The site on this bacterial CpXC domain-containing protein mixes acidic side chains with aromatic rings, aliphatic groups and loop backbone, spread over helix, strand and loop. A binder has to satisfy the charged and polar groups it takes out of water while also fitting the nonpolar surface between them. The binder here is a 125-residue nanobody, numbered sequentially along its chain and not by an antibody scheme. All structures and effects are computed, not measured by experiment.

Target sequence: MPKMKCRCGDVLSYGEIPCPIEHLFISDTDFDKFVGKIEAENLYSTMKSFLKCPNCNRLWIFWNGFEEEPTEYIQAQ

Starting design: QVQLVESGGGLVQAGGSLRLACIASGRTSDISIMAWFRQAPGKEREFVAAIRLARDRPYYGESVKGRFTISRDNAKNTVYLQMNRLKPEDTAVYFCAALRKGVPRSFKPEAYAFWGQGTQVTVSS

A model of the two together, with the target as the first chain:
Amino acid sequence: MPKMKCRCGDVLSYGEIPCPIEHLFISDTDFDKFVGKIEAENLYSTMKSFLKCPNCNRLWIFWNGFEEEPTEYIQAQ
Amino acid sequence: QVQLVESGGGLVQAGGSLRLACIASGRTSDISIMAWFRQAPGKEREFVAAIRLARDRPYYGESVKGRFTISRDNAKNTVYLQMNRLKPEDTAVYFCAALRKGVPRSFKPEAYAFWGQGTQVTVSS
Repeated sequence: MPKMKCRCGDVLSYGEIPCPIEHLFISDTDFDKFVGKIEAENLYSTMKSFLKCPNCNRLWIFWNGFEEEPTEYIQAQ
Repeated sequence: QVQLVESGGGLVQAGGSLRLACIASGRTSDISIMAWFRQAPGKEREFVAAIRLARDRPYYGESVKGRFTISRDNAKNTVYLQMNRLKPEDTAVYFCAALRKGVPRSFKPEAYAFWGQGTQVTVSS
């Protein structure tokens, strides 16, 4: 399974189907290109993924696909 | 119709590496996932790895995670399985398979509509 180590020390495994820690998102401008009924695979092709760490709630966003390192986001205080 | 042809199997010593290739032809726009399954003698087919073609999203079976890598040619008609740190229990016939668009994602062989003929991988101790 694909996996990565979160900064909190936990291992994030994201090779499951469905993947409980993976979330899909799309920009408003990309979504605006769809009209009416759409095939799910076409929508999926425009989306990006992030992982939410179940231990520390950090987000790890794959802005540039799964071959590049994701970007870490934490809640600012 | 989609045709799948595997290559790259062979004999290798334990700890070694092999790279399998699966070339897809025909109506390849009709498929959403390309996957590798394997079957050892006397056993049922086991999920190895898959790649969802729309975003090249990989998935791996538990027994191969960390050792195998699935990837796709930029020409988008060939899927590779890089197999590292091979063990004797990896010995099997490896099959390429493809899931038709519109079918729910699955790790189960019976969901896959298109299959190659298989390539033998033998890992000696």

The starting design, which serves as the first working design, meets the target mainly through CDR2, with further contacts from CDR1, CDR3 and the framework.

The first step makes R55I and Y59T in CDR2, and predicted binding is greatly diminished. Binder R55 lies against target Y44, S45, M47, K48 and F66, and hydrogen bonds to S49 and the M47 backbone. Binder Y59 covers target G15 and I17. Both replacements are shorter and branched, and the variant cannot be placed reliably on the target. Either edit could be responsible.

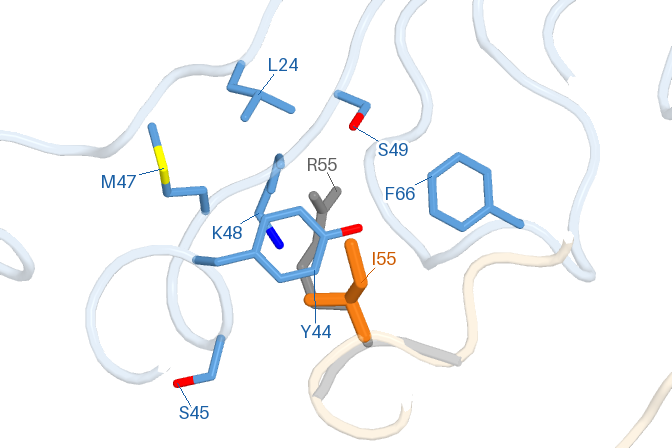
R55I beside target Y44, M47, S49 and F66, with the old side chain gray, the new one orange and target residues blue. In every panel, a dashed line is a polar contact in that particular model; the text follows the consensus of the predictions, so the two can differ.

Grafting R57Y in CDR2 and R105Q in CDR3 onto the working design sharply loosens its predicted grip. Binder R57 forms a salt bridge with target E22, hydrogen bonds to the Y14 backbone and rests against Y14 and F66, while binder R105 leans on target I17. No dependable pose emerges. Tyrosine cannot supply the charge that pairs with E22, a plausible cause, although the second edit clouds the reading.

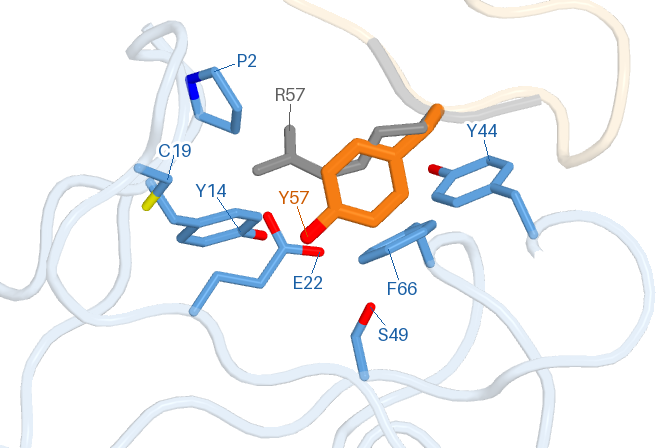
R57Y with target Y14, E22 and F66.

The short version for R57H with Y59R: likely much worse binding. Histidine is shorter than arginine and mostly neutral, so it is a poor candidate for the bridge to target E22. Binder position 59 meanwhile trades a ring for a charge over the nonpolar target I17. The binding mode becomes uncertain, and the two effects cannot be separated.

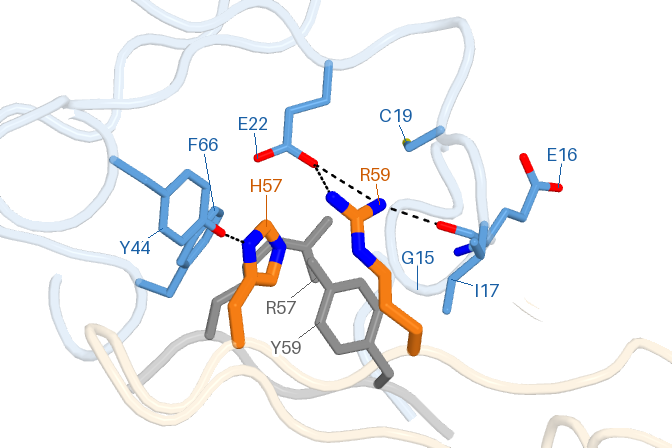
Y59R and R57H near target G15, I17, E22 and F66.

Once R55E is in place, the binder is expected to hold the target far more loosely. This single edit shows that binder position 55 matters in its own right. No clear pose remains to inspect, but glutamate has less reach than arginine and cannot donate a hydrogen bond to the backbone carbonyl of target M47. It also brings negative charge to an already acidic site.

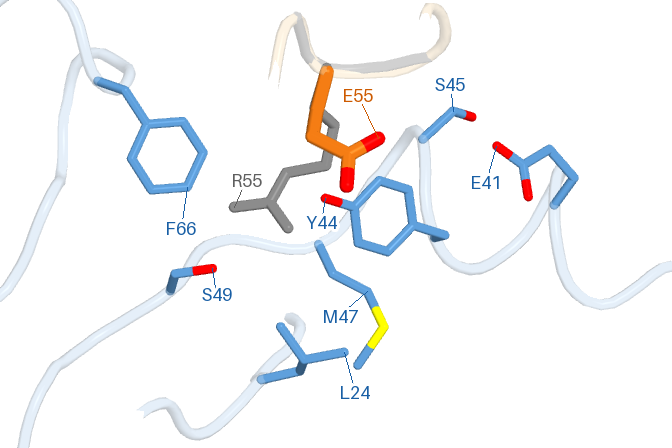
R55E with target Y44, S45, M47 and S49.

R57Y and Y59F, when placed in the working design, shift predicted binding very unfavorably. Phenylalanine keeps the ring that covers target G15 and I17 and gives up only a hydroxyl, so the loss of binder R57 and its bridge to target E22 is the likelier cause. That remains an inference, since the edits come together and the complex is poorly defined.

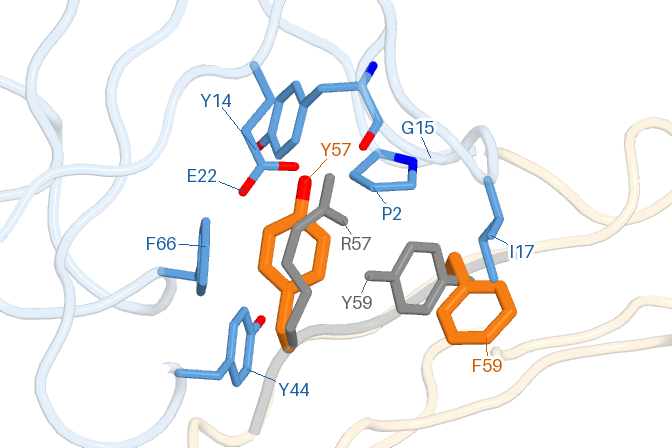
R57Y and Y59F among target Y14, G15, I17 and E22.

With S32Q in CDR1 and Y59R in CDR2, computed binding falls steeply. The small binder S32 sits against target E41, where glutamine may be too bulky, and arginine again removes the ring over target G15 and I17. This time binder R57 is intact, so keeping it is not enough to secure a convincing pose.

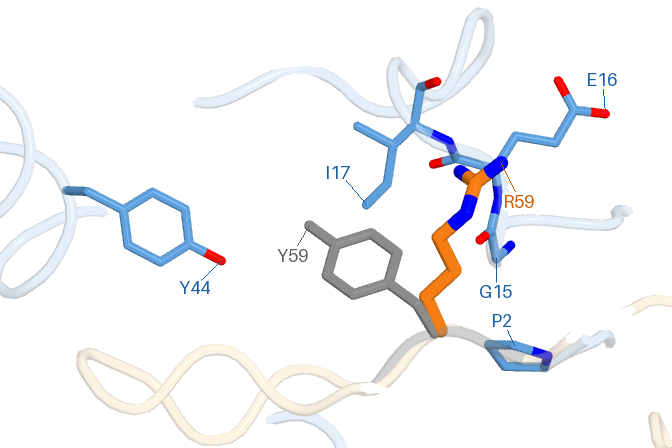
Y59R beside target G15, E16 and I17.

Grafting R55W onto the working design greatly weakens its modelled hold. A large ring might seem suited to target Y44 and F66, but the variant finds no settled position. Tryptophan is rigid and has a single donor, so it probably cannot follow the arginine's path to both target S49 and the M47 backbone.

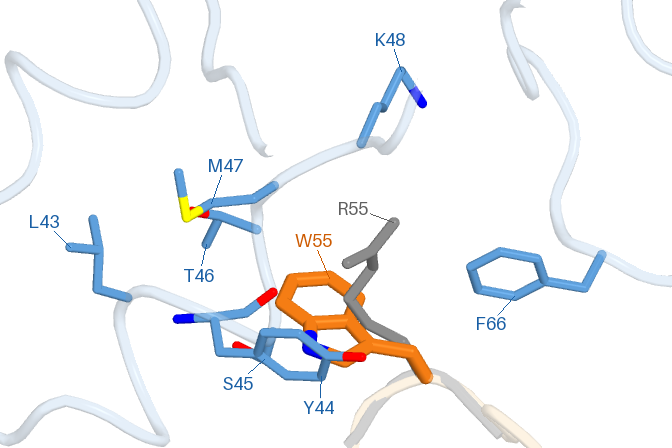
R55W near target Y44, M47, K48 and F66.

For R55F, the forecast is much worse binding. The ring is smaller than tryptophan's, but it has no hydrogen-bonding group, and the pose is again unreliable. Taken with the glutamate and tryptophan results, this suggests that binder position 55 needs a long, flexible side chain ending in donors, and that nonpolar contact alone is insufficient.

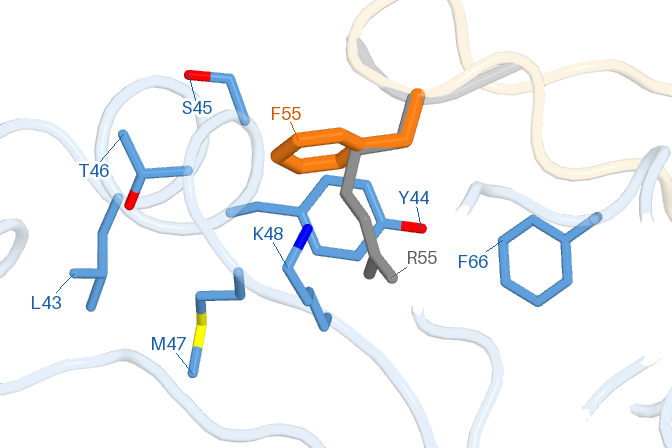
R55F near target Y44, S45, M47 and F66.

Once Y59L is made, the binder is predicted to bind more loosely, though the drop is smaller than in the preceding steps. Leucine keeps the nonpolar character that suits target I17, yet the model cannot dock the variant with confidence. The broad, flat face of tyrosine may fit better over target G15, where the lack of a side chain leaves the backbone open.

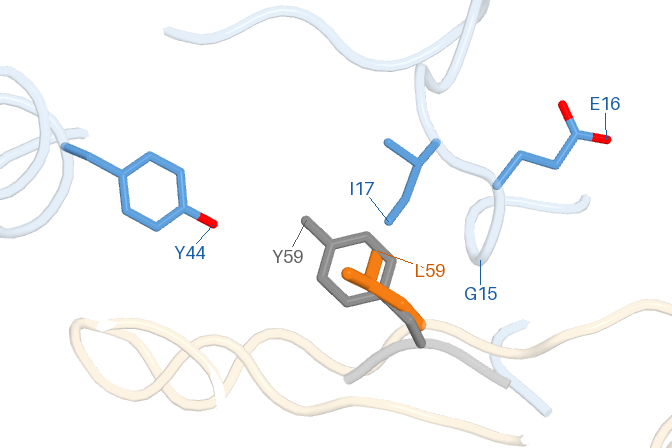
Y59L with target G15, E16, I17 and Y44.

R57Y, when placed in the working design with the CDR3 edit F107R, shifts expected binding strongly for the worse. The pair removes the charge facing target E22 and replaces a nonpolar partner of target I17 with a charged one. No trustworthy complex results. R57Y has now fared badly with three different companions, which points toward it without isolating it.

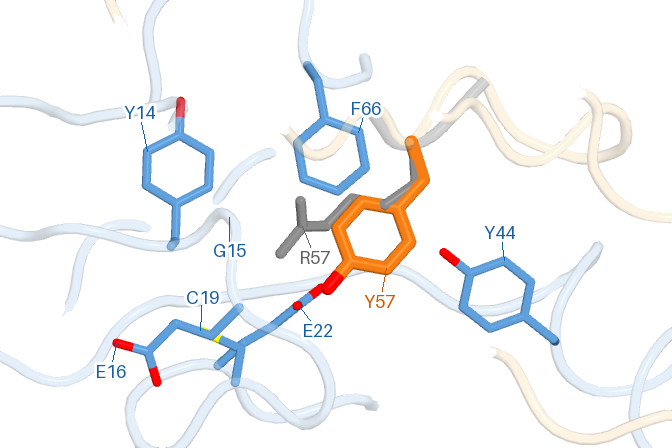
R57Y with target Y14, C19, E22 and F66.

With K101R and F107I, both in CDR3, predicted binding is greatly enhanced. Binder K101 has no steady contact with the target, whereas R101 forms a salt bridge with target E39, lies against E41 and hydrogen bonds to N42. Arginine's longer reach and broad guanidinium group plausibly let it serve these neighbors together. Binder I107 keeps the contact that phenylalanine makes with target I17, and binder A54 no longer touches target E41. The new contacts suggest that R101 drives the gain, but neither edit is tested alone. Both enter the working design.

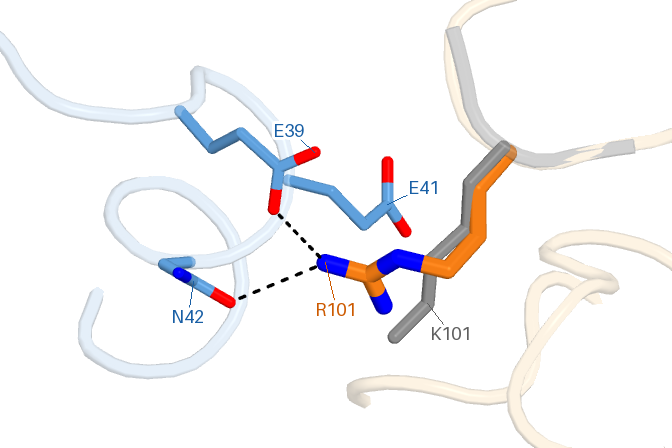
K101R beside target E39, E41 and N42.

Grafting R55Y and R57F onto this new working design drastically loosens its predicted grip. Binder R55, which by now also hydrogen bonds to target Y44, and binder R57 both give way to rings. Their polar links to the target, including the E22 bridge, have no obvious substitute, and the pose is left in doubt. The improved CDR3 does not make up for the change.

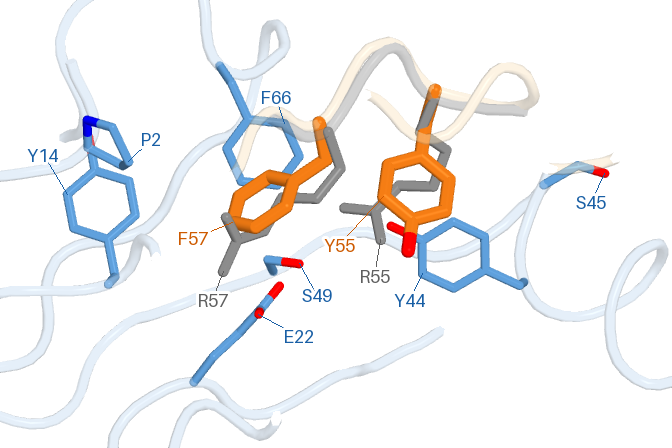
R55Y and R57F among target Y14, E22, Y44, S49 and F66.

The short version for R105P: likely no change in binding. Proline touches target I17 just as arginine does, which suggests that this contact needs some hydrocarbon surface and does not depend on charge. The working design keeps R105.

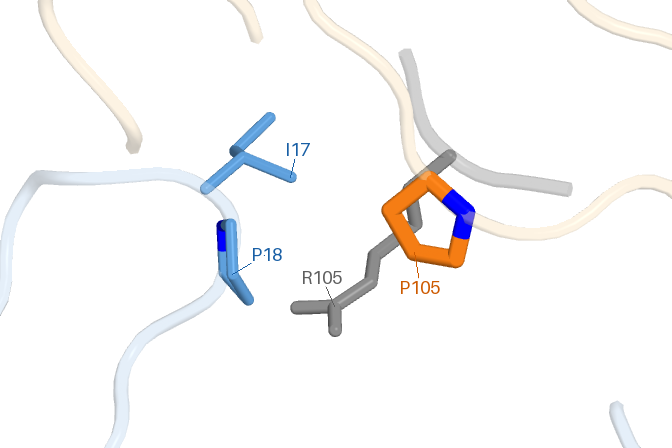
R105P next to target I17 and P18.

Once R52L is introduced in CDR2, the binder is expected to bind far more weakly. Binder R52 forms a salt bridge with target E41 and rests on Y44, both in the helix. Leucine might still meet the ring but offers nothing to the carboxylate, and the variant has no well-defined pose.

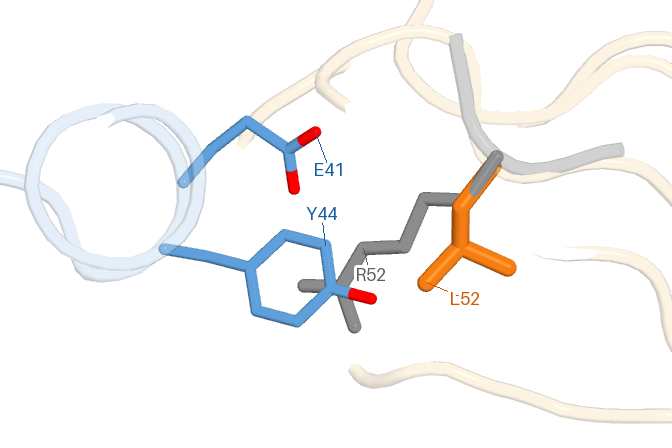
R52L with target E41 and Y44.

R52Y and R55K, when placed in the working design, move computed binding sharply downward. Tyrosine removes the charge opposite target E41. Lysine keeps the charge at binder position 55 but lacks arginine's spread of donors. The placement is uncertain, and because position 52 is sensitive on its own, this step cannot tell whether lysine would serve at 55.

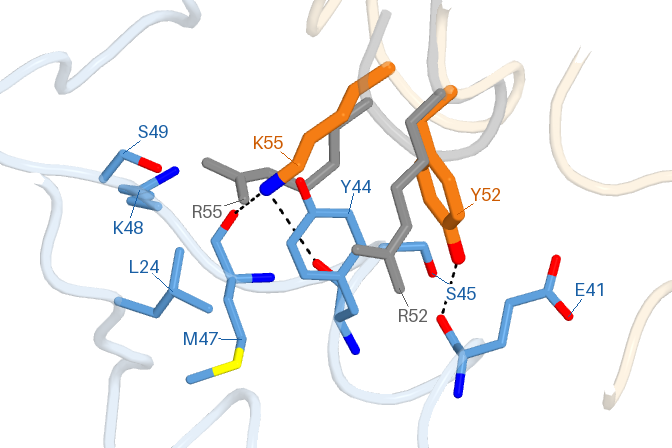
R55K and R52Y near target E41, Y44, M47 and S49.

With P58L in CDR2, predicted binding is enhanced. Binder P58 only grazes target P2 and G15, and leucine brushes these and Y14 just as lightly. Binder R55 stops packing against target M47 but keeps its hydrogen bond to that backbone. These contacts do not explain the gain, though removing proline may let the segment between binder R57 and Y59 settle better. L58 joins the working design.

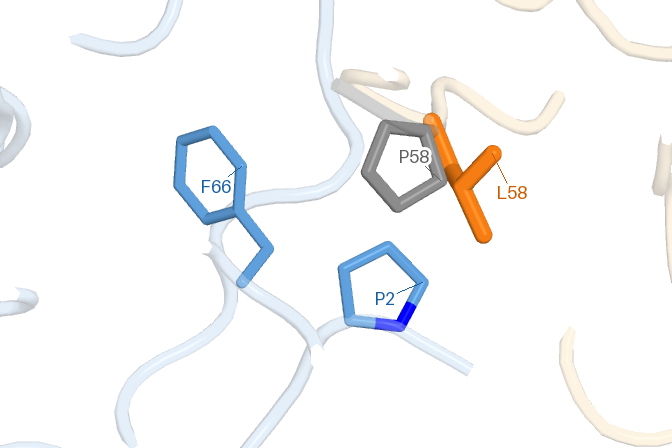
P58L with target P2 and F66.

Grafting R52M onto the working design greatly loosens its modelled grip. Here the pose is clear enough to read: methionine keeps the contact with target Y44 but loses the salt bridge to E41. Binder Y59 gains a contact with target E16, and the backbone of binder G102 hydrogen bonds to target E41. However, binder R55 loses its hydrogen bond to target Y44, and binder R101 no longer packs against target E39. As with leucine, the likely lesson is that nonpolar contact cannot replace the charge at position 52.

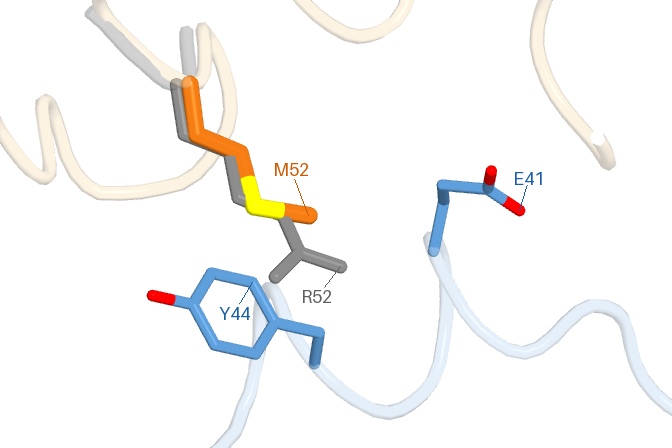
R52M with target E41 and Y44.

For R105K, the forecast is better binding. Lysine rests on target I17, as arginine and proline do, and forms no new salt bridge, so the contacts leave the improvement unexplained. K105 is carried forward.

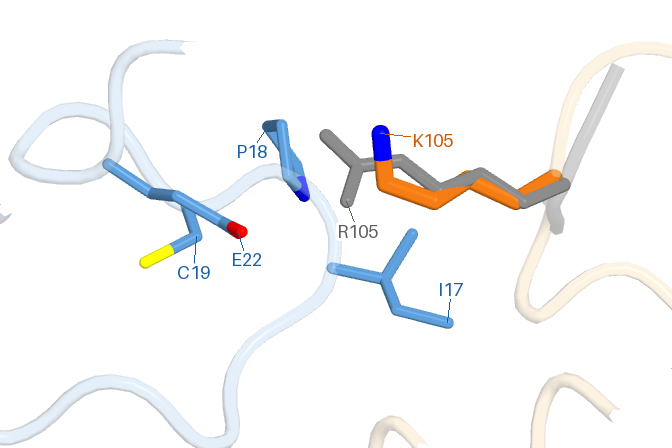
R105K near target I17, P18, C19 and E22.

The best design overall carries P58L, K101R, R105K and F107I, and is predicted to bind far better than the start, with a confidently modelled interface. It also shows a backbone hydrogen bond between binder Y60 and target G15, and a salt bridge between binder K65 and target E16, neither of which can be assigned to a particular edit.

Final design: QVQLVESGGGLVQAGGSLRLACIASGRTSDISIMAWFRQAPGKEREFVAAIRLARDRLYYGESVKGRFTISRDNAKNTVYLQMNRLKPEDTAVYFCAALRRGVPKSIKPEAYAFWGQGTQVTVSS

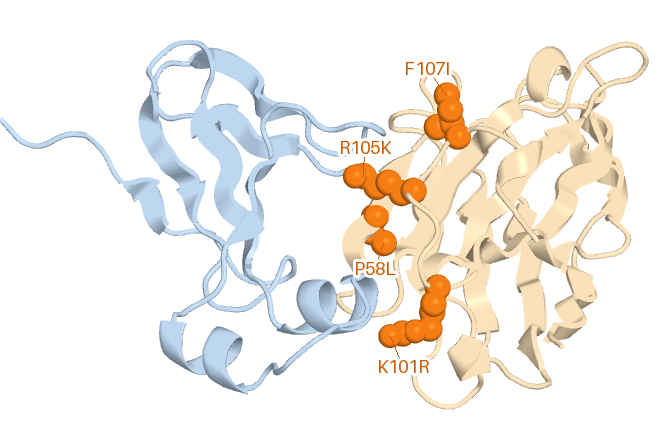
The whole final complex, with the target pale blue, the binder pale orange and the side chains that differ from the start as orange spheres.

The predictions favor a binder that meets this target with arginines, whose tips satisfy polar groups while their stems lie on neighboring residues. Binder R52 pairs with target E41 and rests on Y44. Binder R55 lies along target Y44 and F66 and hydrogen bonds to Y44, S49 and the M47 backbone. Single edits support both choices. Binder R57, which joins target E22 and Y14, and binder R101, which reaches target E39 and N42, are also favored, though on the evidence of paired edits only.

Around target G15 and I17, the predictions prefer tyrosine at binder position 59 and are compatible with isoleucine at 107. Position 105 tolerates varied side chains, with lysine the best tried, and leucine is preferred to proline at 58. The changes to avoid are uncharged residues at 52, rings or an acid at 55 and leucine at 59, and probably any loss of the charge at 57.